# Designing a nanobody against an Activator of Hsp90 ATPase homologue 1/2-like protein

The target is the Activator of Hsp90 ATPase homologue 1/2-like C-terminal domain-containing protein from Bacteroidota.

Target sequence: MSESMIINEKIAFKSNKKEVWNLLTDPGMTKKYMFGCAVLSDWNLGSSITWKGLTEGGDEIIYVKGRITEIIEGERVSFTMFDPNMGIEDKPENYINLTYTLEDSETGTILQLIQEGFEGVENAEKRYPSEEPIC

Starting nanobody, numbered sequentially: QVQLVESGGGLVQAGGSLRLSCGASGTVFAFFSFGWYRQASGKQRELVASIRTSGVTFYADSVKGRFTISRDNAKNTVYLQMNSLKPEDTAVYYCKARPLLPNPRKHYWGQGTQVTVSS

Backbone model:
Amino acid sequence: MSESMIINEKIAFKSNKKEVWNLLTDPGMTKKYMFGCAVLSDWNLGSSITWKGLTEGGDEIIYVKGRITEIIEGERVSFTMFDPNMGIEDKPENYINLTYTLEDSETGTILQLIQEGFEGVENAEKRYPSEEPIC
Amino acid sequence: QVQLVESGGGLVQAGGSLRLSCGASGTVFAFFSFGWYRQASGKQRELVASIRTSGVTFYADSVKGRFTISRDNAKNTVYLQMNSLKPEDTAVYYCKARPLLPNPRKHYWGQGTQVTVSS
Repeated sequence: MSESMIINEKIAFKSNKKEVWNLLTDPGMTKKYMFGCAVLSDWNLGSSITWKGLTEGGDEIIYVKGRITEIIEGERVSFTMFDPNMGIEDKPENYINLTYTLEDSETGTILQLIQEGFEGVENAEKRYPSEEPIC
Repeated sequence: QVQLVESGGGLVQAGGSLRLSCGASGTVFAFFSFGWYRQASGKQRELVASIRTSGVTFYADSVKGRFTISRDNAKNTVYLQMNSLKPEDTAVYYCKARPLLPNPRKHYWGQGTQVTVSS
């Protein structure tokens, strides 16, 4: 049986869905929690999505690249992810998928994060946290 | 930038207790899951306990019932309460943070704190 290599996490926020969506999709906001990495995308189905930052030497670098596979603004976005710096071939089989889903709660917003598609990726064990229990 | 600083290690008699702390500096502590790992001399590093953003915990069989992991998001701190310590628990203990969102690094490690349990 292929053990599902799925990361499934929920994060509770006191903020409303619009504010959480902005936290996830605004380049200025992602810089604050992704160590200066800005998310860049047109936020349409099929658009590219990249996270760009700076090396220690001050050069621009792409840490994560992918493409949007589903989007409902303010509610849900799915995109593929590839780390171009891992020394593996840039081909579709080496991409994983990340989905953000936002739901209202009585106290704010629940963000559900699902990362999946690790089974076919080269060096999957390095990308999947094999030392942690599978959901 | 996330920096992880462990503290609370030391020398303790068997049967004693220690509480390790892992202070995380950085912007959004809530976007990370955390774990405590240990490495005894000459051994491979092993997972001891982990805690998800939801608060769900996992423990290695060797420490279950004796160790408790917790997180305090307001203080940006993860704890490992270690009770009923045994000489076999002697190791360097490391805090690990794993980002749940796209991130330049797949994980962050602290520098470790030594725990020595004398018989």

Target–binder complexes are modelled, and every binding outcome is a prediction drawn from them, not a measurement.

## Round 1: F32D, L100W, K106R

Problem: Binder F32 grazes target F35, binder L100 packs against target E9 and L113, and binder K106 salt-bridges target D83. How do F32D, L100W and K106R fare?

Solution: The model finds binding much less likely and cannot place the binder reliably. Tryptophan may not suit leucine's site, though any of the substitutions could be responsible.

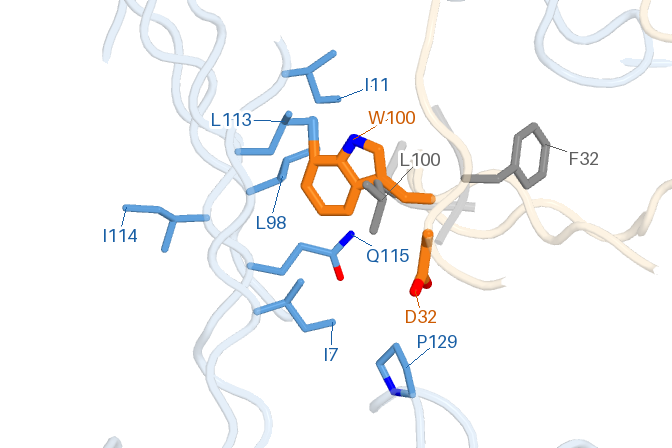
L100W and F32D near target I11, L113 and Q115, with old side chains gray, new ones orange and target residues blue. Each close-up shows one of several predicted models, with close polar atoms joined by dashes; the description keeps to bonds found in a majority of the models.

## Round 2: L100N, P102G

Problem: In the starting design, binder L100 touches target L113, and binder P102 nestles among target M34, W51, V64 and F79. What follows from L100N and P102G?

Solution: Binding is less likely, by the model, and no dependable pose emerges. Both substitutions remove nonpolar surface from CDR3, which may loosen its hold.

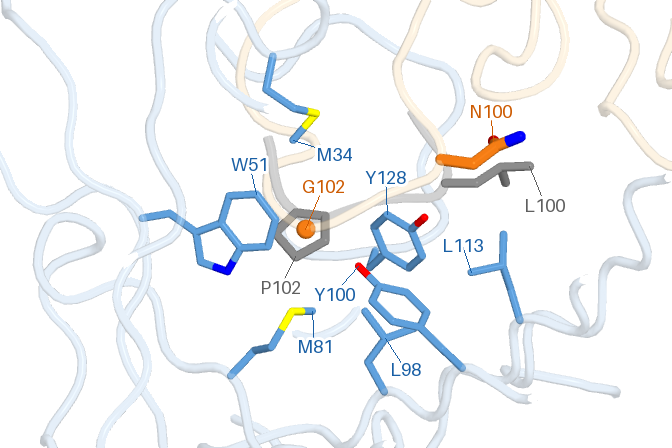
P102G and L100N near target M34, W51 and L113.

## Round 3: V28I, N103I

Problem: Binder V28 rests on target Y33, and binder N103 on target F35. What do V28I and N103I do?

Solution: The model rates this variant more likely to bind, and both substitutions are kept. In a shifted pose, I28 adds target K32, while I103 adds target M34, W51 and V64. Isoleucine plausibly suits that greasy patch better than a polar amide.

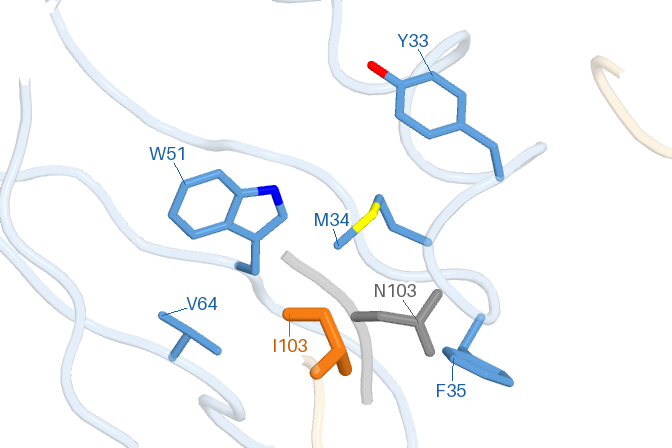
N103I with target M34, F35, W51 and V64.

## Round 4: A30N, S54D

Problem: Binder A30 lies against target F13, and binder S54 shares a backbone hydrogen bond with target K10. How do A30N and S54D compare?

Solution: Predicted binding becomes more likely, so both carry forward. N30 keeps its contact and hydrogen-bonds to the target A12 backbone, whereas D54 only brushes target K10. The amide's bond to this strand may explain the gain.

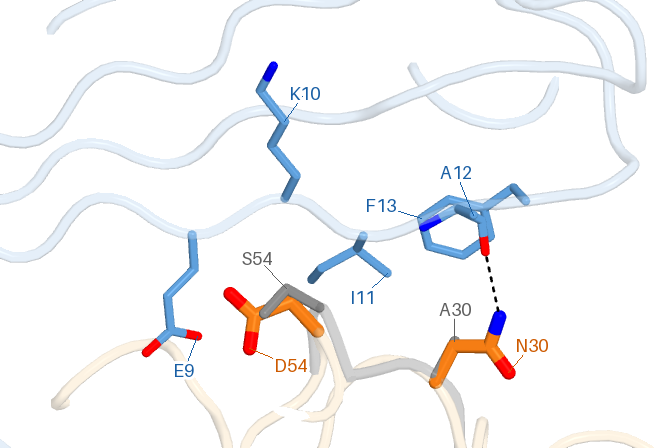
A30N and S54D beside target K10, A12 and F13.

## Round 5: L100D, R105T

Problem: Binder L100 now sits against target I11 and L113, and binder R105 hydrogen-bonds to the target K126 backbone. What happens with L100D and R105T?

Solution: The variant is far less likely to bind than the best design so far, by the model, and its placement is uncertain. Burying a charge is probably costly. Every replacement of L100 has accompanied an unreliable pose, although none came alone.

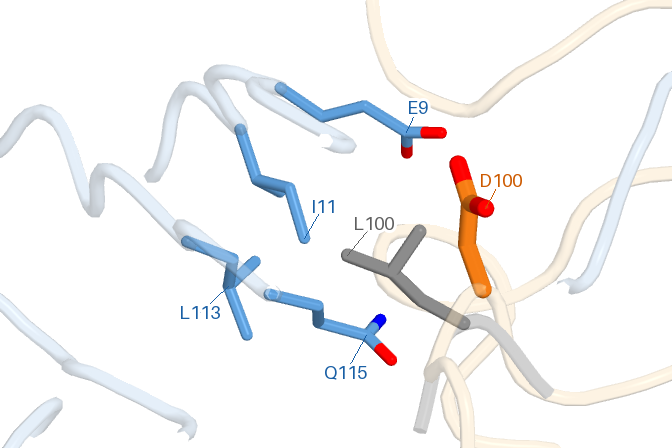
L100D, laid onto the earlier pose, near target I11 and L113.

## Round 6: G26R, K106R

Problem: Binder G26 skims target K32, and binder K106 leans on target F35 and Y63. What is the effect of G26R and K106R?

Solution: The modelled chance of binding falls. R26 gains nothing, R106 loses target Y63, and binder Y108 loses its hydrogen bond to the target F35 backbone. Arginine's broader tip may fit position 106 poorly.

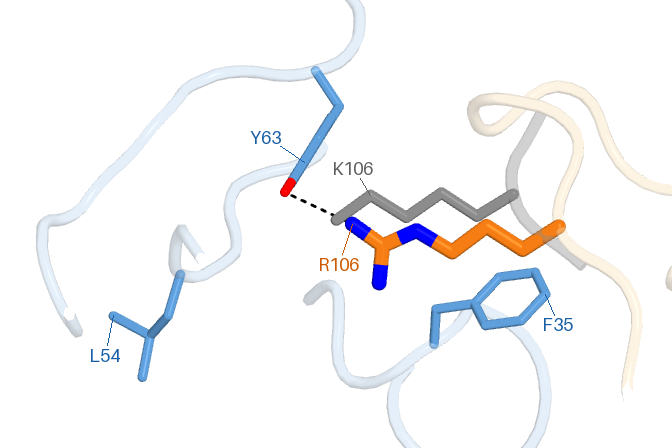
K106R near target F35, L54 and Y63.

## Round 7: F31M, R98A

Problem: Binder F31 fits among target F13, L23, L24 and Y33, while binder R98 hardly reaches target E132. Where do F31M and R98A lead?

Solution: They make binding less likely, by the model. M31 loses both target leucines, and A98 has no lasting contact. Phenylalanine's flat ring probably fills this hydrophobic pocket better.

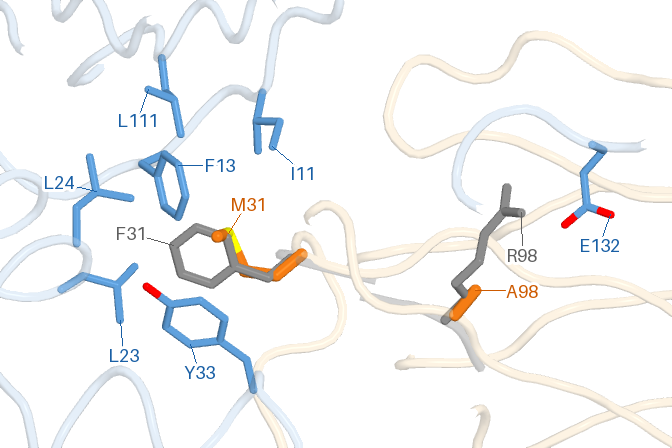
F31M and R98A with target F13, L23, L24, Y33 and E132.

## Round 8: T53D, P104M

Problem: Binder T53 hydrogen-bonds to target E9 and touches target I11; binder P104 rests on target F35 and Y63. How do T53D and P104M perform?

Solution: The model considers binding less likely. As the pose shifts, D53 bonds to the target A12 backbone instead, and M104 moves to target Y33 and M34. Another acid near target E9 may be unwelcome, and losing proline may reshape CDR3.

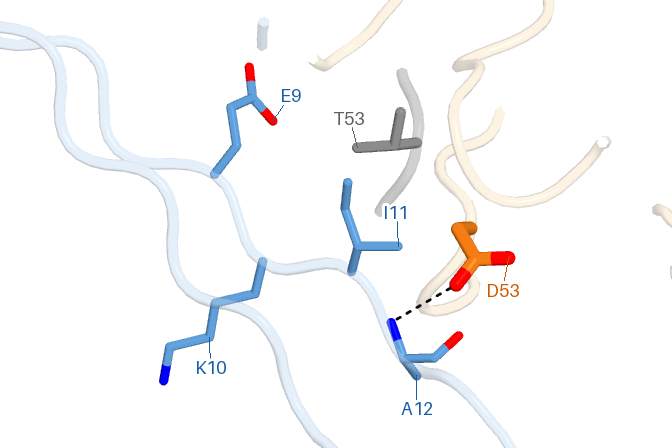
T53D beside target E9, I11 and A12.

## Round 9: T27I, H107N

Problem: Binder T27 hydrogen-bonds to the target K32 backbone, and binder H107 grazes target F35. What comes of T27I and H107N?

Solution: This pair is predicted less likely to bind. I27 merely brushes target K32, and N107 holds no steady contact. Losing threonine's hydroxyl may matter, even though binder I28 gains a backbone bond to target K32.

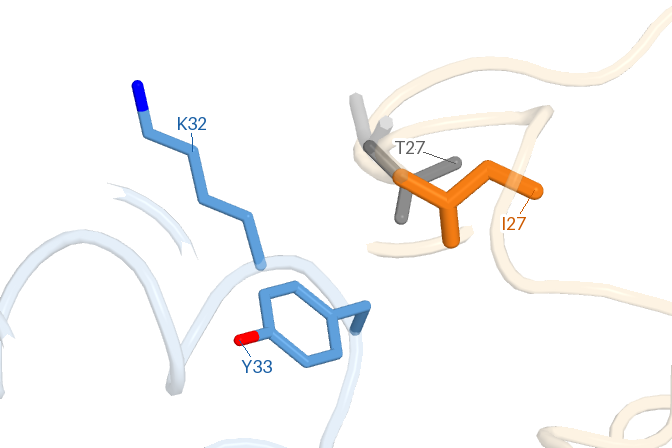
T27I near target K32 and Y33.

## Round 10: F32L, H107P

Problem: Still in the round 4 design, binder F32 packs against target Y33 and binder H107 just reaches target F35. What about F32L and H107P?

Solution: Binding is more likely, by the model, making this the best design so far. Neither new residue touches the target consistently, so the contacts do not explain the gain. Proline might stiffen CDR3.

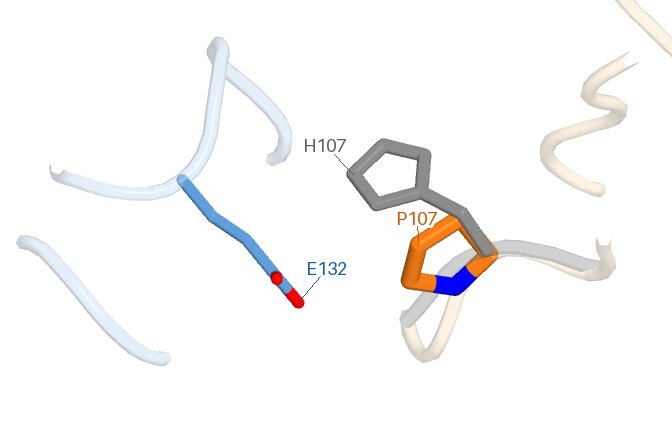
H107P near target E132, with the old binder laid onto the new pose.

## Round 11: T27W, I28V

Problem: Binder T27 now bonds to the target Y33 backbone, and binder I28 contacts target L23 and Y33. How does the design respond to T27W and I28V?

Solution: Its predicted likelihood of binding drops. The pose shifts, W27 meets target F13, L23 and Y33, and V28 retains only target Y33. The added packing seemingly cannot repay the lost hydrogen bond and shorter neighbor.

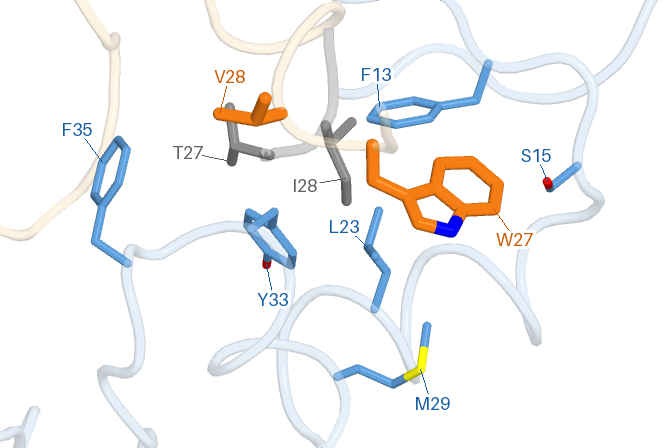
T27W and I28V near target F13, L23 and Y33, with the old binder laid onto the new pose.

## Round 12: R52Y, L101K, R105S

Problem: Binder R52 engages target N8 and E9, binder L101 packs against target Y33, M34 and F35, and binder R105 skims target Y128. What do R52Y, L101K and R105S bring?

Solution: The model makes binding much less likely. In a shifted pose, Y52 meets target P133, S105 touches target F35, and K101 has only a backbone bond to target Q115. Lysine probably suits the hydrophobic site badly, and tyrosine cannot offset target E9's charge.

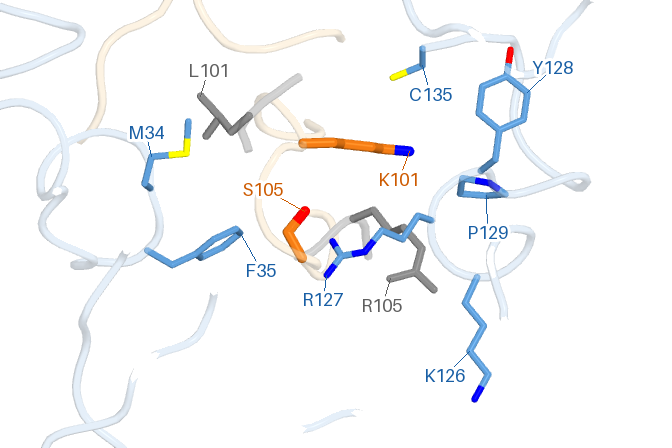
L101K and R105S near target M34, F35 and Y128.

## Round 13: K96R, R98S

Problem: Binder K96 lightly contacts target E131, and binder R98 lies against target P129. What results from K96R and R98S?

Solution: By the model, the variant is far less likely to bind. The pose moves, R96 salt-bridges target E132, and S98 only grazes that residue. As in round 7, shortening R98 may sacrifice useful reach and charge.

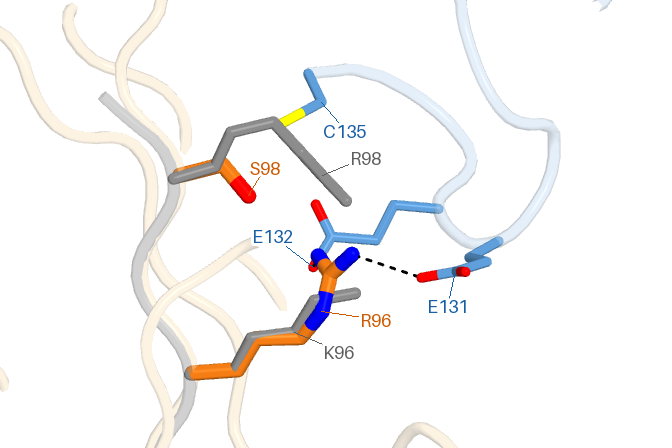
K96R and R98S near target E131 and E132, with the old binder laid onto the new pose.

## Round 14: F34M, T53G, P102G

Problem: Binder F34 has no steady target contact, binder T53 engages target E9 and I11, and binder P102 packs against target M34 and W51. How do F34M, T53G and P102G fare?

Solution: The model judges binding more likely, and all three are kept. Binder M34 stays clear of the target, and both glycines touch it only lightly. Binder D54, F58 and R98 gain contacts with target K10, P133 and S130, respectively, perhaps because the loops can resettle. P102G is tolerated here, so round 2 may reflect L100N or the different background.

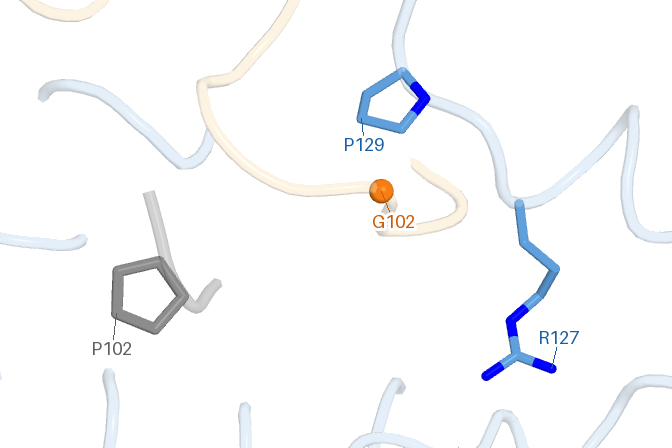
P102G near target R127 and P129, with the old binder laid onto the new pose.

## Round 15: F31Y, P104A

Problem: Binder F31 sits among target F13, L23, L24 and Y33, and binder P104 touches target Y63. What follows from F31Y and P104A?

Solution: Modelled binding becomes much less likely, with a different pose. Y31 loses target L24, and A104 moves to target M34 and F35. The pocket may disfavor a hydroxyl, or CDR3 may need this proline, echoing round 8.

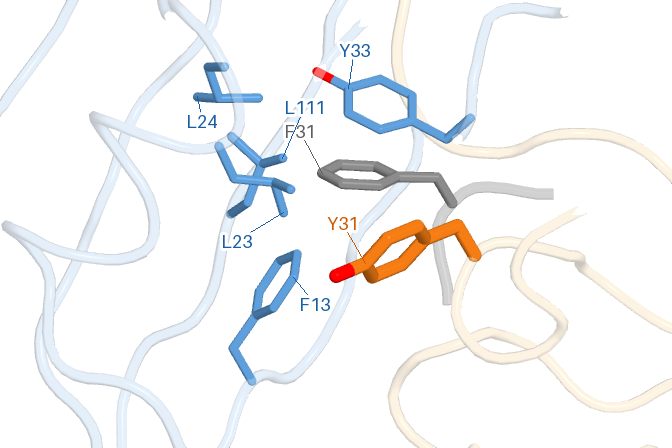
F31Y with target F13, L23, L24 and Y33.

## The final design

The round 14 design is the overall best. It has a confidently modelled interface and is predicted far more likely to bind than the start.

Final sequence: QVQLVESGGGLVQAGGSLRLSCGASGTIFNFLSMGWYRQASGKQRELVASIRGDGVTFYADSVKGRFTISRDNAKNTVYLQMNSLKPEDTAVYYCKARPLLGIPRKPYWGQGTQVTVSS

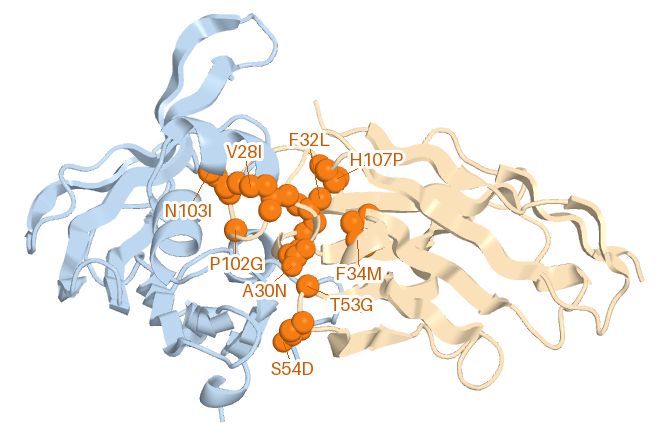
The final complex, with the target pale blue, the binder pale orange and side chains that differ from the start as orange spheres.

## What this target wants

The predictions favor a hydrophobic center, although no substitution was tested alone. Binder F31 fills the pocket of target F13, L23, L24 and Y33, with binder I28 alongside. Binder L100 and L101 cover target L113, and binder L101 and I103 share target M34 and W51. Binder P104 meets target Y63.

Around that center, the model favors polar partners: binder T27 and N30 for the target backbone, binder R52 for target E9, and binder K96 and R98 for target E131. Binder R105 hydrogen-bonds to target Y63, and binder K106 pairs with target E56. Glycine is accommodated at binder positions 53 and 102.

The predictions argue against charge at binder positions 100 and 101, replacing binder F31, L100 or P104, shortening binder R98 or R105, and trading binder T27's hydroxyl for bulk.